Changing a nanobody against a Rhizobium DUF6894 protein

The target is a DUF6894 domain-containing protein from an unclassified Rhizobium, possibly just one domain of it.

Target sequence: MPRYFFDLHRVDSELFDDEGTEFGKPDDAVIEAEVAILEFFVESFKMSKEFDLVGIRICDAAGVLVREVSSRDILANLISPEVISI

Starting nanobody, numbered sequentially along the chain like the target: QVQLQESGGGLVQAGGSLRVSCAASGRTDGIIVMAWFRQAPGKEREFLAAMSLGGNTFYGDSVRGRFTISRDYAKNSVDLQLDGLRPEDTAVYYCAAGIPKGSADRAGAYAYWGQGTQVTVSS

This is the structural model for those sequences.
């Protein structure tokens, strides 16, 4: 299965993924990055720390950018009434 | 607890169009993806399309180019536009939601399901 690398872009730094994770389709890697951003946000809130993750870059084993997932897009839709019909 | 409500199914002639809608209510903090599947009599559920929380869209190969998933902010729904309908598109169309376990194109990946809406295409 293809291996994808999830590089974290923070406001003042980057953390590169040296291990990677295997997914059958790039679509599943995109979903994993969205889950990771949400988990990062929840952890920052629990620790009373500023949320400073700008996004996640998903690269393949050749280092080619597959997708960039923005924290802004995730958080805007999490709080948006469009996702919750209450 | 999440509840999904489909609407917009019905009878349409071949070549016609329908829009089916899925609204989610209740606690949605466990939802990253909303997806559409269909099931014709005697067949397994077939993946049609999905939309992630971040707005990314994914399509099954059999419907690519004919069906379009979108978010309707006015109705707070995730919709599937069904164009170029054929009699073989006749099925119950189901909305599913959750954080997929495994591949997002498999029905077993989703925790929440609607009751389905019937789409019938006559020739």
């Amino acid at each position: 299965m293809p291996r994808y690398f999830f590089d974290l872009h923070r406001v003042d730094s980057e953390l590169f993924d040296d291990e990677g994770t295997e997914f059958g389709k790039p679509d599943d890697a995109v979903i994993e990055a969205e889950v990771a951003i949400l988990e990062f946000f929840v952890e920052s809130f629990k620790m009373s720390k500023e949320f400073d993750l700008v996004g996640i870059r998903i690269c393949d084993a050749a280092g080619v950018l597959v997708r960039e997932v923005s924290s802004r897009d995730i958080l805007a839709n999490l709080i948006s009434p469009e996702v919750i019909s209450i | 607890q999440v509840q999904l409500q489909e609407s917009g199914g019905g009878l349409v002639q071949a070549g016609g169009s329908l829009r089916v809608s899925c609204a989610a209510s209740g606690r949605t903090d466990g939802i990253i993806v909303m997806a559409w599947f269909r099931q014709a009599p005697g067949k397994e559920r077939e993946f049609l399309a999905a939309m992630s929380l971040g707005g990314n869209t994914f399509y099954g190969d059999s419907v690519r180019g004919r069906f379009t998933i979108s978010r309707d902010y006015a109705k707070n729904s995730v919709d599937l536009q069904l164009d170029g309908l054929r009699p073989e598109d006749t099925a119950v169309y189901y909305c599913a939601a959750g954080i997929p376990k495994g591949s997002a194109d498999r029905a077993g990946a989703y925790a929440y399901w609607g009751q389905g809406t019937q789409v019938t295409v006559s020739s």

Every structure and outcome described here is a model's prediction, plausible but untested by experiment.

1. Q: Gly102, in the binder's CDR3, only grazes the target's Asp28. What does G102T do? A: The modelled interface is essentially unchanged. Thr102 finds no lasting partner, although the binder's Ile32 now packs on the target's Leu38, and its Leu53 on Ile74. These additions bring no clear benefit, and the starting design remains the incumbent, the best so far.

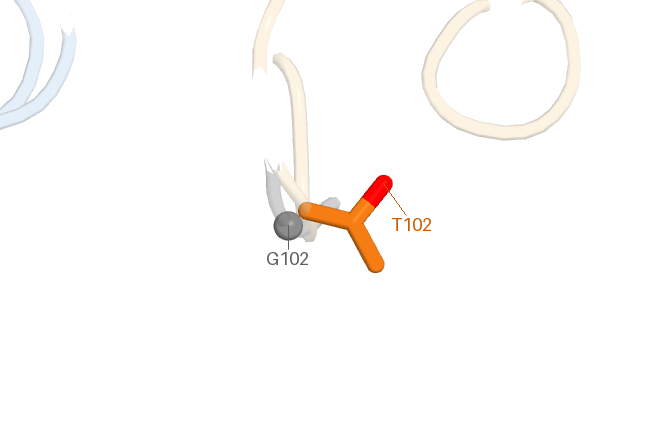
G102T, with no target residue near enough to draw; in the close-ups the old side chain is gray, the new one orange and any target residues blue. These views use one predicted model apiece and draw its polar contacts as dashes; a bond that most other predictions lack is treated as absent in the text.

2. Q: In the binder's CDR2, the backbone of Gly54 hydrogen-bonds to the target's Glu34. What happens with G54F? A: The modelled interface deteriorates sharply, and the model cannot place the binder with confidence. A backbone bond requires a close approach, which probably leaves little room for a large side chain. Gly54 stays.

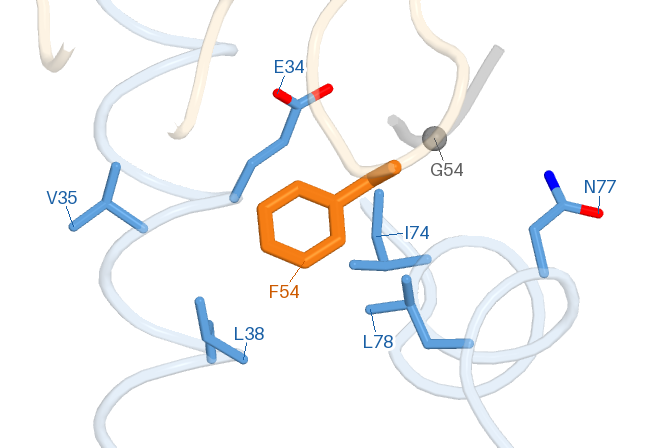
G54F, with target residues including Glu34, Leu38, Ile74 and Asn77.

3. Q: Next door, the binder's Leu53 bonds through its backbone to the target's Glu34 and Asn77, and packs against Asn77 and Leu78. How does L53T fare? A: It causes a severe deterioration of the modelled interface, with no reliable pose. Threonine has the same backbone groups but is shorter and more polar, so it may fail to supply the packing that holds them in place. Leu53 is kept.

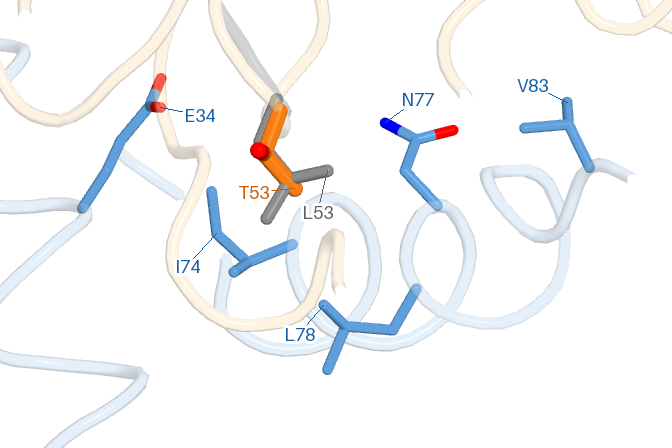
L53T, with the target's Glu34, Ile74, Asn77 and Leu78.

4. Q: The binder's Asn56 in CDR2 packs on the target's Val30 and hydrogen-bonds to Glu34 and Arg67, while Asp105 in CDR3 forms a salt bridge with the target's Lys25. What comes of N56Y+D105Y? A: The modelled interface improves, and this variant becomes the incumbent. Tyr56 lies against Asp27, Val30 and Arg67, hydrogen-bonding to Asp27 and Arg67. Tyr105 packs on Lys25 and Asp27 and also bonds to Asp27, and the binder's Pro100 now meets the target's Ile31. Tyrosine offers both a broad ring and a hydroxyl, which may outweigh the lost salt bridge and Glu34 bond. This variant alone cannot divide the credit between the changes.

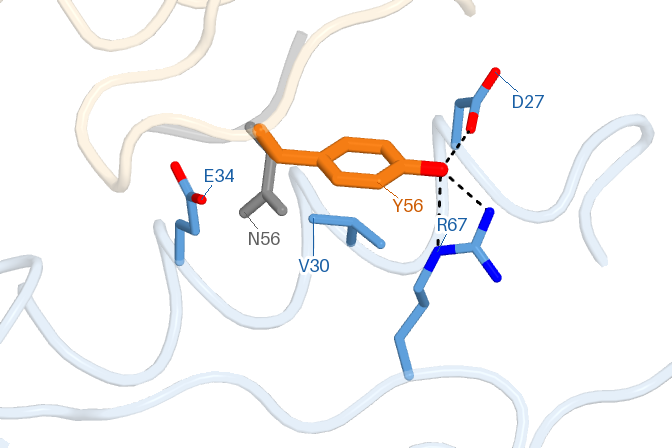
N56Y, with the target's Asp27, Val30, Glu34 and Arg67.

5. Q: Phe58 in the binder's CDR2 rests on the target's Asp27 and Ile31, and Ser103 in CDR3 hydrogen-bonds to the target's Asp28. What is the effect of F58K+S103R? A: The modelled interface deteriorates badly, and no trustworthy pose emerges. Positive charges might seem to suit these aspartates, but long, flexible side chains may replace neither a flat ring on Ile31 nor a short hydrogen bond. Either change could be responsible, and both are dropped.

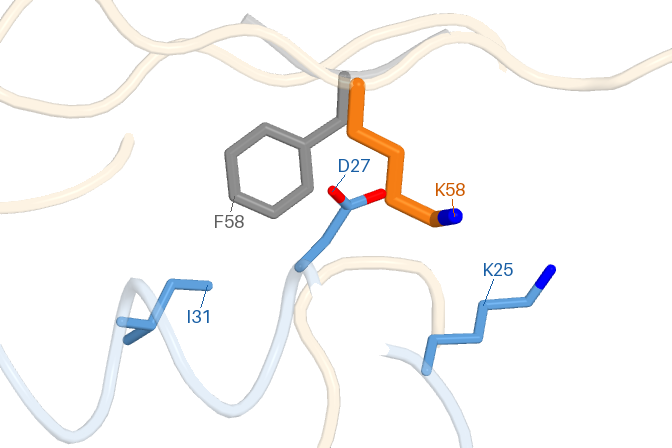
F58K, laid onto the earlier design's pose, with the target's Lys25, Asp27 and Ile31.

6. Q: Ala104, in the binder's CDR3, makes a backbone hydrogen bond to the target's Asp28. Where does A104P lead? A: To a steep deterioration of the modelled interface, with the binder's placement uncertain. Proline has no amide hydrogen to donate and restricts the backbone, so it probably disturbs the loop's close fit to Asp28. Ala104 remains.

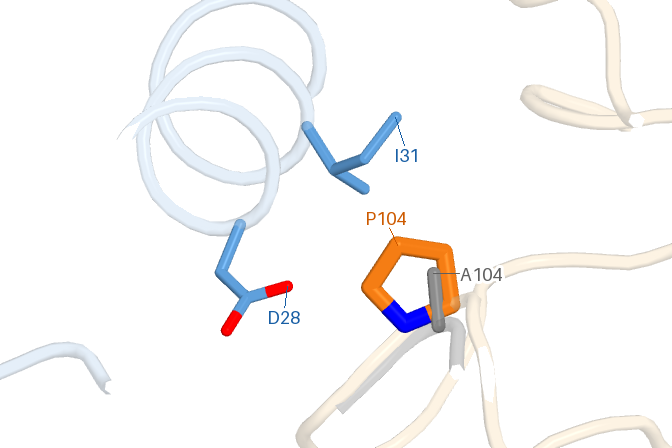
A104P, with the target's Asp28 and Ile31.

7. Q: The binder's Gly102 still just brushes the target's Asp28. What does G102A do? A: The modelled interface deteriorates greatly. Ala102 touches Asp28 just as lightly, but the pose shifts and the binder's Ser103 loses its hydrogen bond to that residue. Since the larger threonine was tolerated in the starting design, simple crowding is a poor explanation, and the contacts do not reveal why the binder moves. The incumbent keeps glycine.

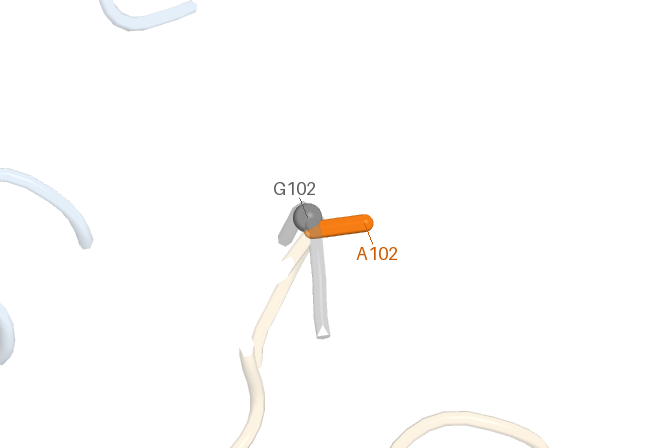
G102A, with no target residue close enough to be drawn.

8. Q: Consider again the binder's Ala104, whose backbone bonds to the target's Asp28. What follows from A104R? A: The modelled interface deteriorates severely, leaving no dependable pose. Arginine keeps the amide hydrogen that proline lacks and could in principle pair with an aspartate, yet it is also rejected. Together the variants suggest that this spot needs both an ordinary backbone and a small side chain.

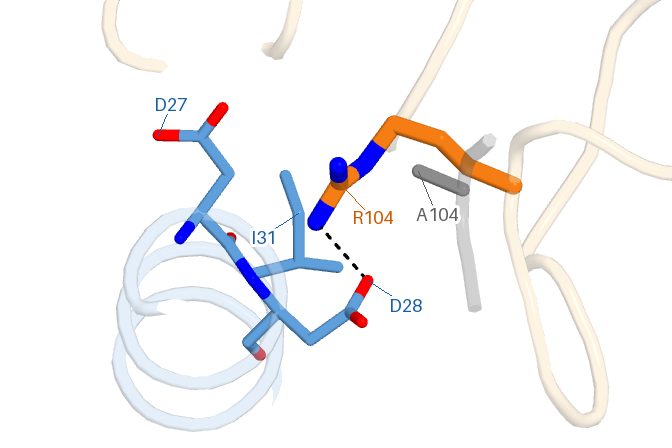
A104R, with the target's Asp27, Asp28 and Ile31.

9. Q: The binder's Tyr56 packs on the target's Asp27, Val30 and Arg67 and hydrogen-bonds to the charged pair. How does Y56I compare? A: A large deterioration of the modelled interface follows, and the model settles on no convincing pose. Isoleucine is hydrophobic, but it has neither a flat ring nor a polar tip, and so seems ill suited to this partly charged patch. Tyr56 stays.

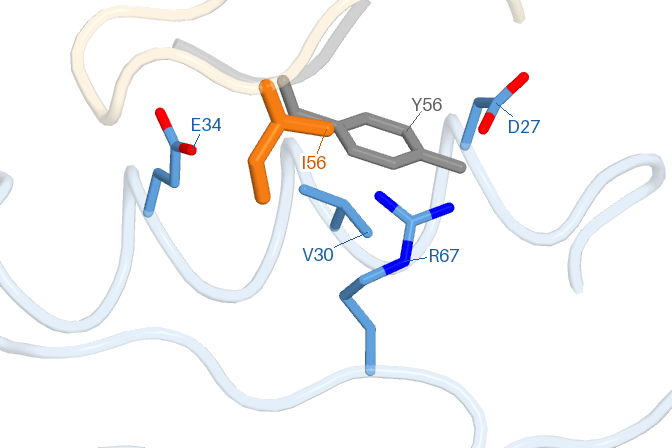
Y56I, with the target's Asp27, Val30, Glu34 and Arg67.

10. Q: Gly55, in the binder's CDR2, has no consistent contact with the target. What happens with G55S? A: The modelled interface improves, making this variant the new incumbent. Ser55 hydrogen-bonds to the target's Asn77, and the binder's Leu53 gains packing on the target's Ile74. A small hydroxyl side chain apparently reaches a nearby polar partner without crowding the loop.

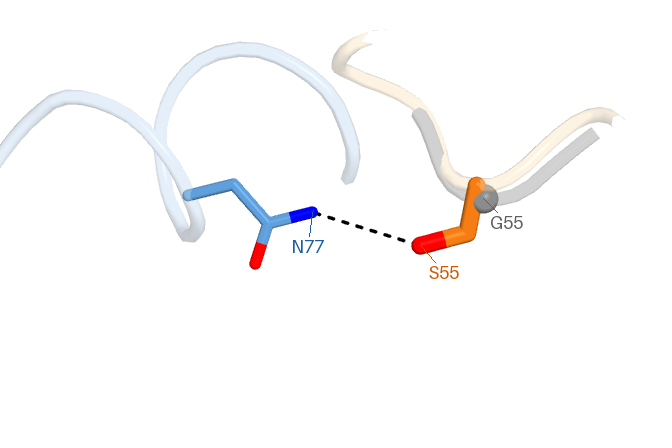
G55S, with the target's Asn77.

11. Q: The binder's Leu53 now packs on the target's Ile74 and Asn77 and retains its backbone bonds to Glu34 and Asn77, while Gly102 skims the target's Asp28. What does L53P+G102R bring? A: The modelled interface deteriorates drastically, with no credible placement of the binder. Proline could disrupt the backbone bonding at 53, and arginine could unsettle CDR3. Both positions have already proved sensitive to a single change, so neither can be singled out. The incumbent stands.

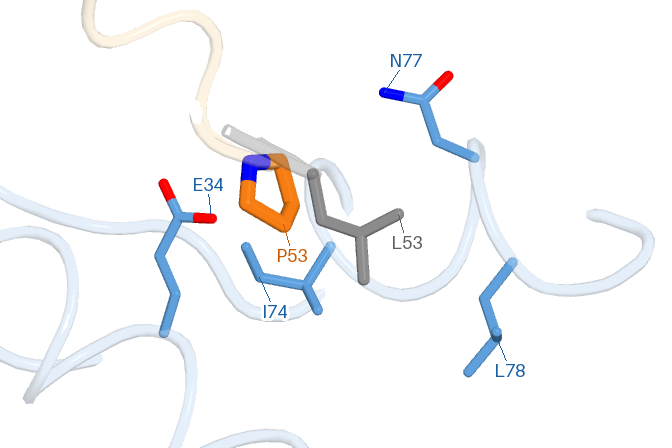
L53P, laid onto the earlier design's pose, with the target's Glu34, Ile74, Asn77 and Leu78.

12. Q: In the present incumbent, Tyr56 hydrogen-bonds to the target's Asp27 and packs on Asp27, Val30 and Arg67. What is the result of Y56F? A: The modelled interface deteriorates. Phe56 still lies on Val30 and Arg67 and reaches the target's Val69, but it loses Asp27 altogether. As only the hydroxyl has been removed, that group probably anchors the ring toward Asp27. The change is not kept.

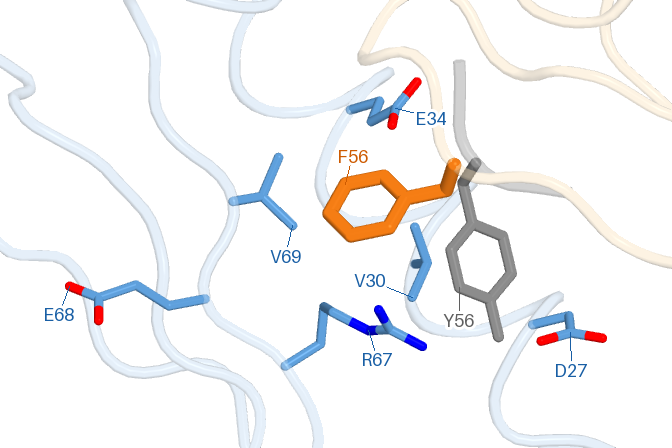
Y56F, with target residues including Asp27, Val30, Arg67 and Val69.

13. Q: Y56N swaps the binder's same tyrosine, with its hold on the target's Asp27, Val30 and Arg67, for the original asparagine. How does it fare? A: Here the modelled interface deteriorates. Asn56 packs on Val30 and recovers its hydrogen bonds to Glu34 and Arg67, but lacks the ring's wider packing and the bond to Asp27. Because Tyr105 is still present, this variant shows that Tyr56 helps in its own right, and the tyrosine is retained.

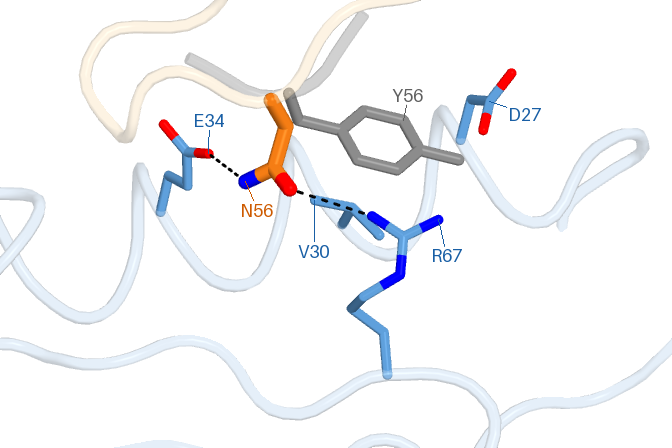
Y56N, with the target's Asp27, Val30, Glu34 and Arg67.

14. Q: Val33 in the binder's CDR1 packs on the target's Ile31, and Tyr56 spans the target's Asp27, Val30 and Arg67. What about V33W+Y56N? A: The modelled interface deteriorates heavily, and no pose can be trusted. Y56N alone cost less and preserved a pose, so tryptophan probably adds the further damage, perhaps by being too large for the space against Ile31. Neither change is carried forward.

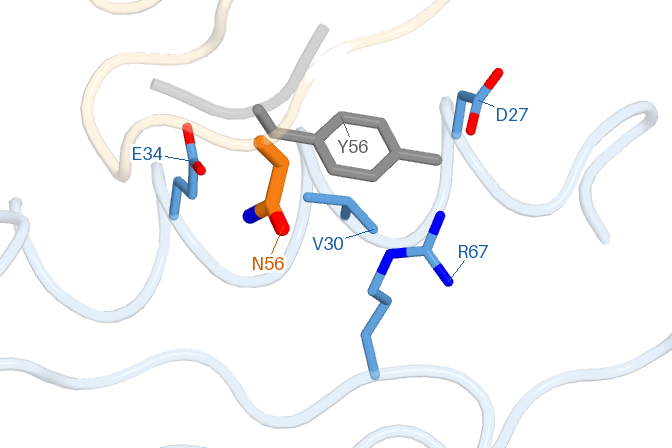
Y56N from this paired variant, with the target's Asp27, Val30, Glu34 and Arg67.

15. Q: The binder's Tyr56 still bonds to the target's Asp27 and lies across Val30 and Arg67. What does Y56P do? A: The deterioration of the modelled interface is large. Pro56 touches only Val30, and the binder's Ile32 loses its packing on the target's Val35. Proline offers neither tyrosine's reach nor its hydroxyl, and the loss in CDR1 suggests that the disturbance spreads beyond CDR2. The incumbent is unchanged.

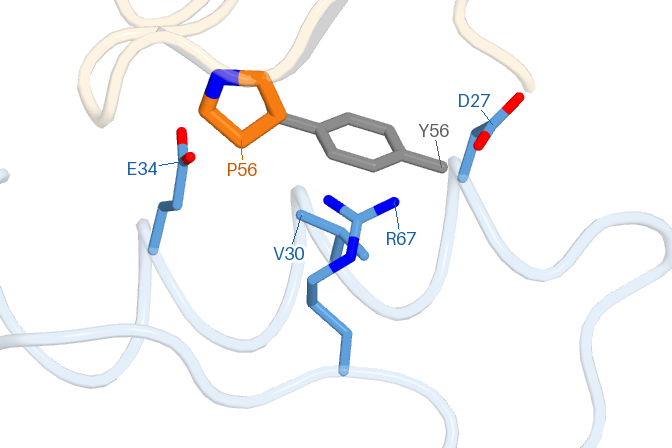
Y56P, with the target's Asp27, Val30, Glu34 and Arg67.

16. Q: The ring of the binder's Phe58 sits on the target's Asp27 and Ile31. How does F58W turn out? A: The modelled interface deteriorates sharply. Trp58 packs on the same residues, but the binder's Tyr105 no longer packs on Asp27. The larger ring may interfere with its neighbor there, although that loss hardly explains so large a decline. Phe58 is kept.

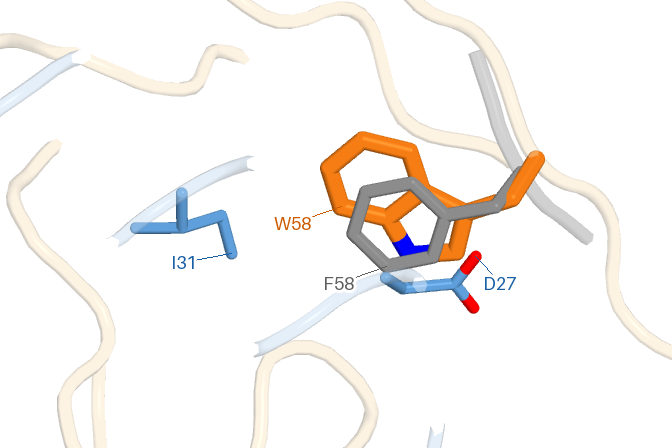
F58W, with the target's Asp27 and Ile31.

17. Q: Asp29, in the binder's CDR1, makes only glancing contact with the target's Leu38 and Leu78. What comes of D29F? A: The modelled interface improves, and the variant takes over as incumbent. Phe29 packs on Leu38, Val42 and Leu78. The binder's Ile32 gains packing on the target's Glu34, while framework residue Tyr73 trades a hydrogen bond to the target's Asn77 for packing against it. The likely reason for the gain is that a nonpolar ring covers this hydrophobic helical surface, where a carboxylate had nothing to pair with.

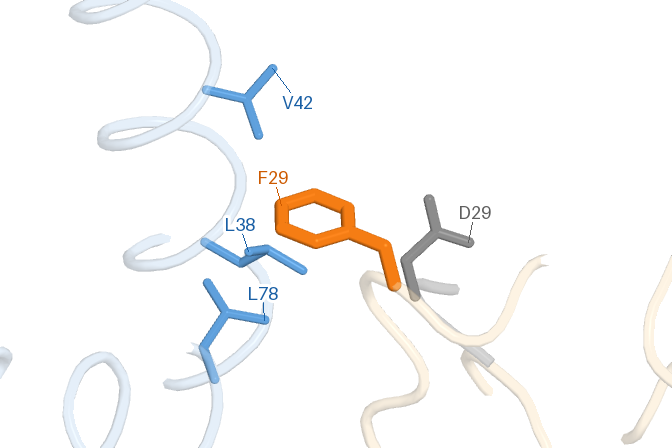
D29F, with the target's Leu38, Val42 and Leu78.

18. Q: The binder's Gly54 continues to bond through its backbone to the target's Glu34. What is the effect of G54L? A: The modelled interface deteriorates by a wide margin. Leu54 keeps that bond and packs on Glu34, Asp73 and Ile74, while the binder's Ile32 loses its packing on Glu34. Extra contacts need not mean a better fit: as with phenylalanine, the bulk may crowd the site, or the turn may need a backbone shape that glycine adopts most easily. Gly54 stays.

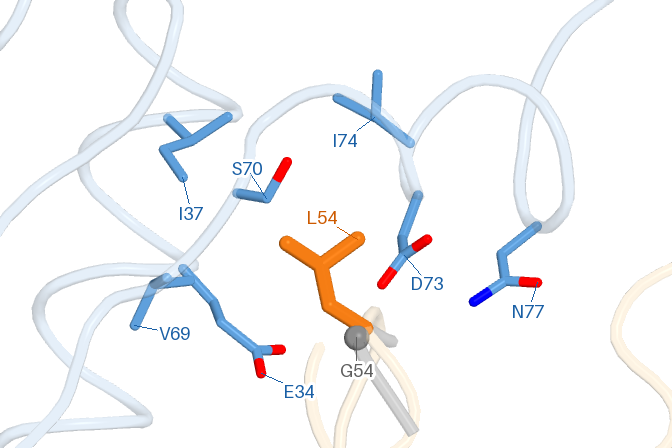
G54L, with target residues including Glu34, Asp73, Ile74 and Asn77.

The best design overall is the incumbent from variant 17, carrying D29F+G55S+N56Y+D105Y. Its modelled interface is greatly improved over the start and is predicted with confidence.

Final nanobody sequence: QVQLQESGGGLVQAGGSLRVSCAASGRTFGIIVMAWFRQAPGKEREFLAAMSLGSYTFYGDSVRGRFTISRDYAKNSVDLQLDGLRPEDTAVYYCAAGIPKGSAYRAGAYAYWGQGTQVTVSS

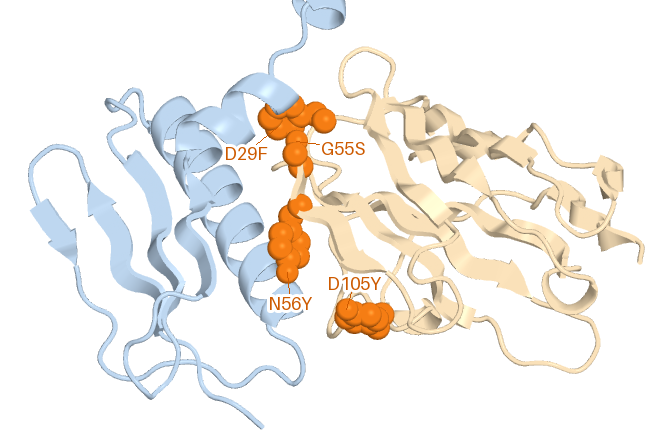
The whole final complex, with the target pale blue, the binder pale orange and the side chains that differ from the start as orange spheres.

What does this target want from a binder? The predictions favor a close-fitting CDR2 against the target's Glu34 and Asn77. The binder's Ser52 and the backbones of Leu53 and Gly54 bond to Glu34, while the Leu53 backbone and a small hydroxyl side chain at 55 engage Asn77. Position 53 does best with leucine, which packs on the target's Ile74 and Leu78, and position 54 with glycine.

On the target's hydrophobic helical surface, the predictions favor nonpolar side chains: the binder's Phe29 on Leu38, Val42 and Leu78, its Ile32 and Ile99 on Val35, and its Val33, Phe58 and Pro100 on Ile31. Around the target's Asp27 they favor rings that can also hydrogen-bond, with good evidence for Tyr56, while Tyr105 was only introduced as part of a pair. The target's Asp28 is met by the binder's small Ser103 and the backbone of Ala104.

The predictions weigh against bulk at binder positions 54, 58 and probably 33, threonine at 53, alanine at 102, proline at 56 or 104, and giving up either the ring or the hydroxyl of Tyr56. Every variant that adds lysine or arginine near the target's aspartates also fares badly, though only A104R tests such a change alone. The favored binder preserves its close backbone contacts and adds matching chemistry at their edges.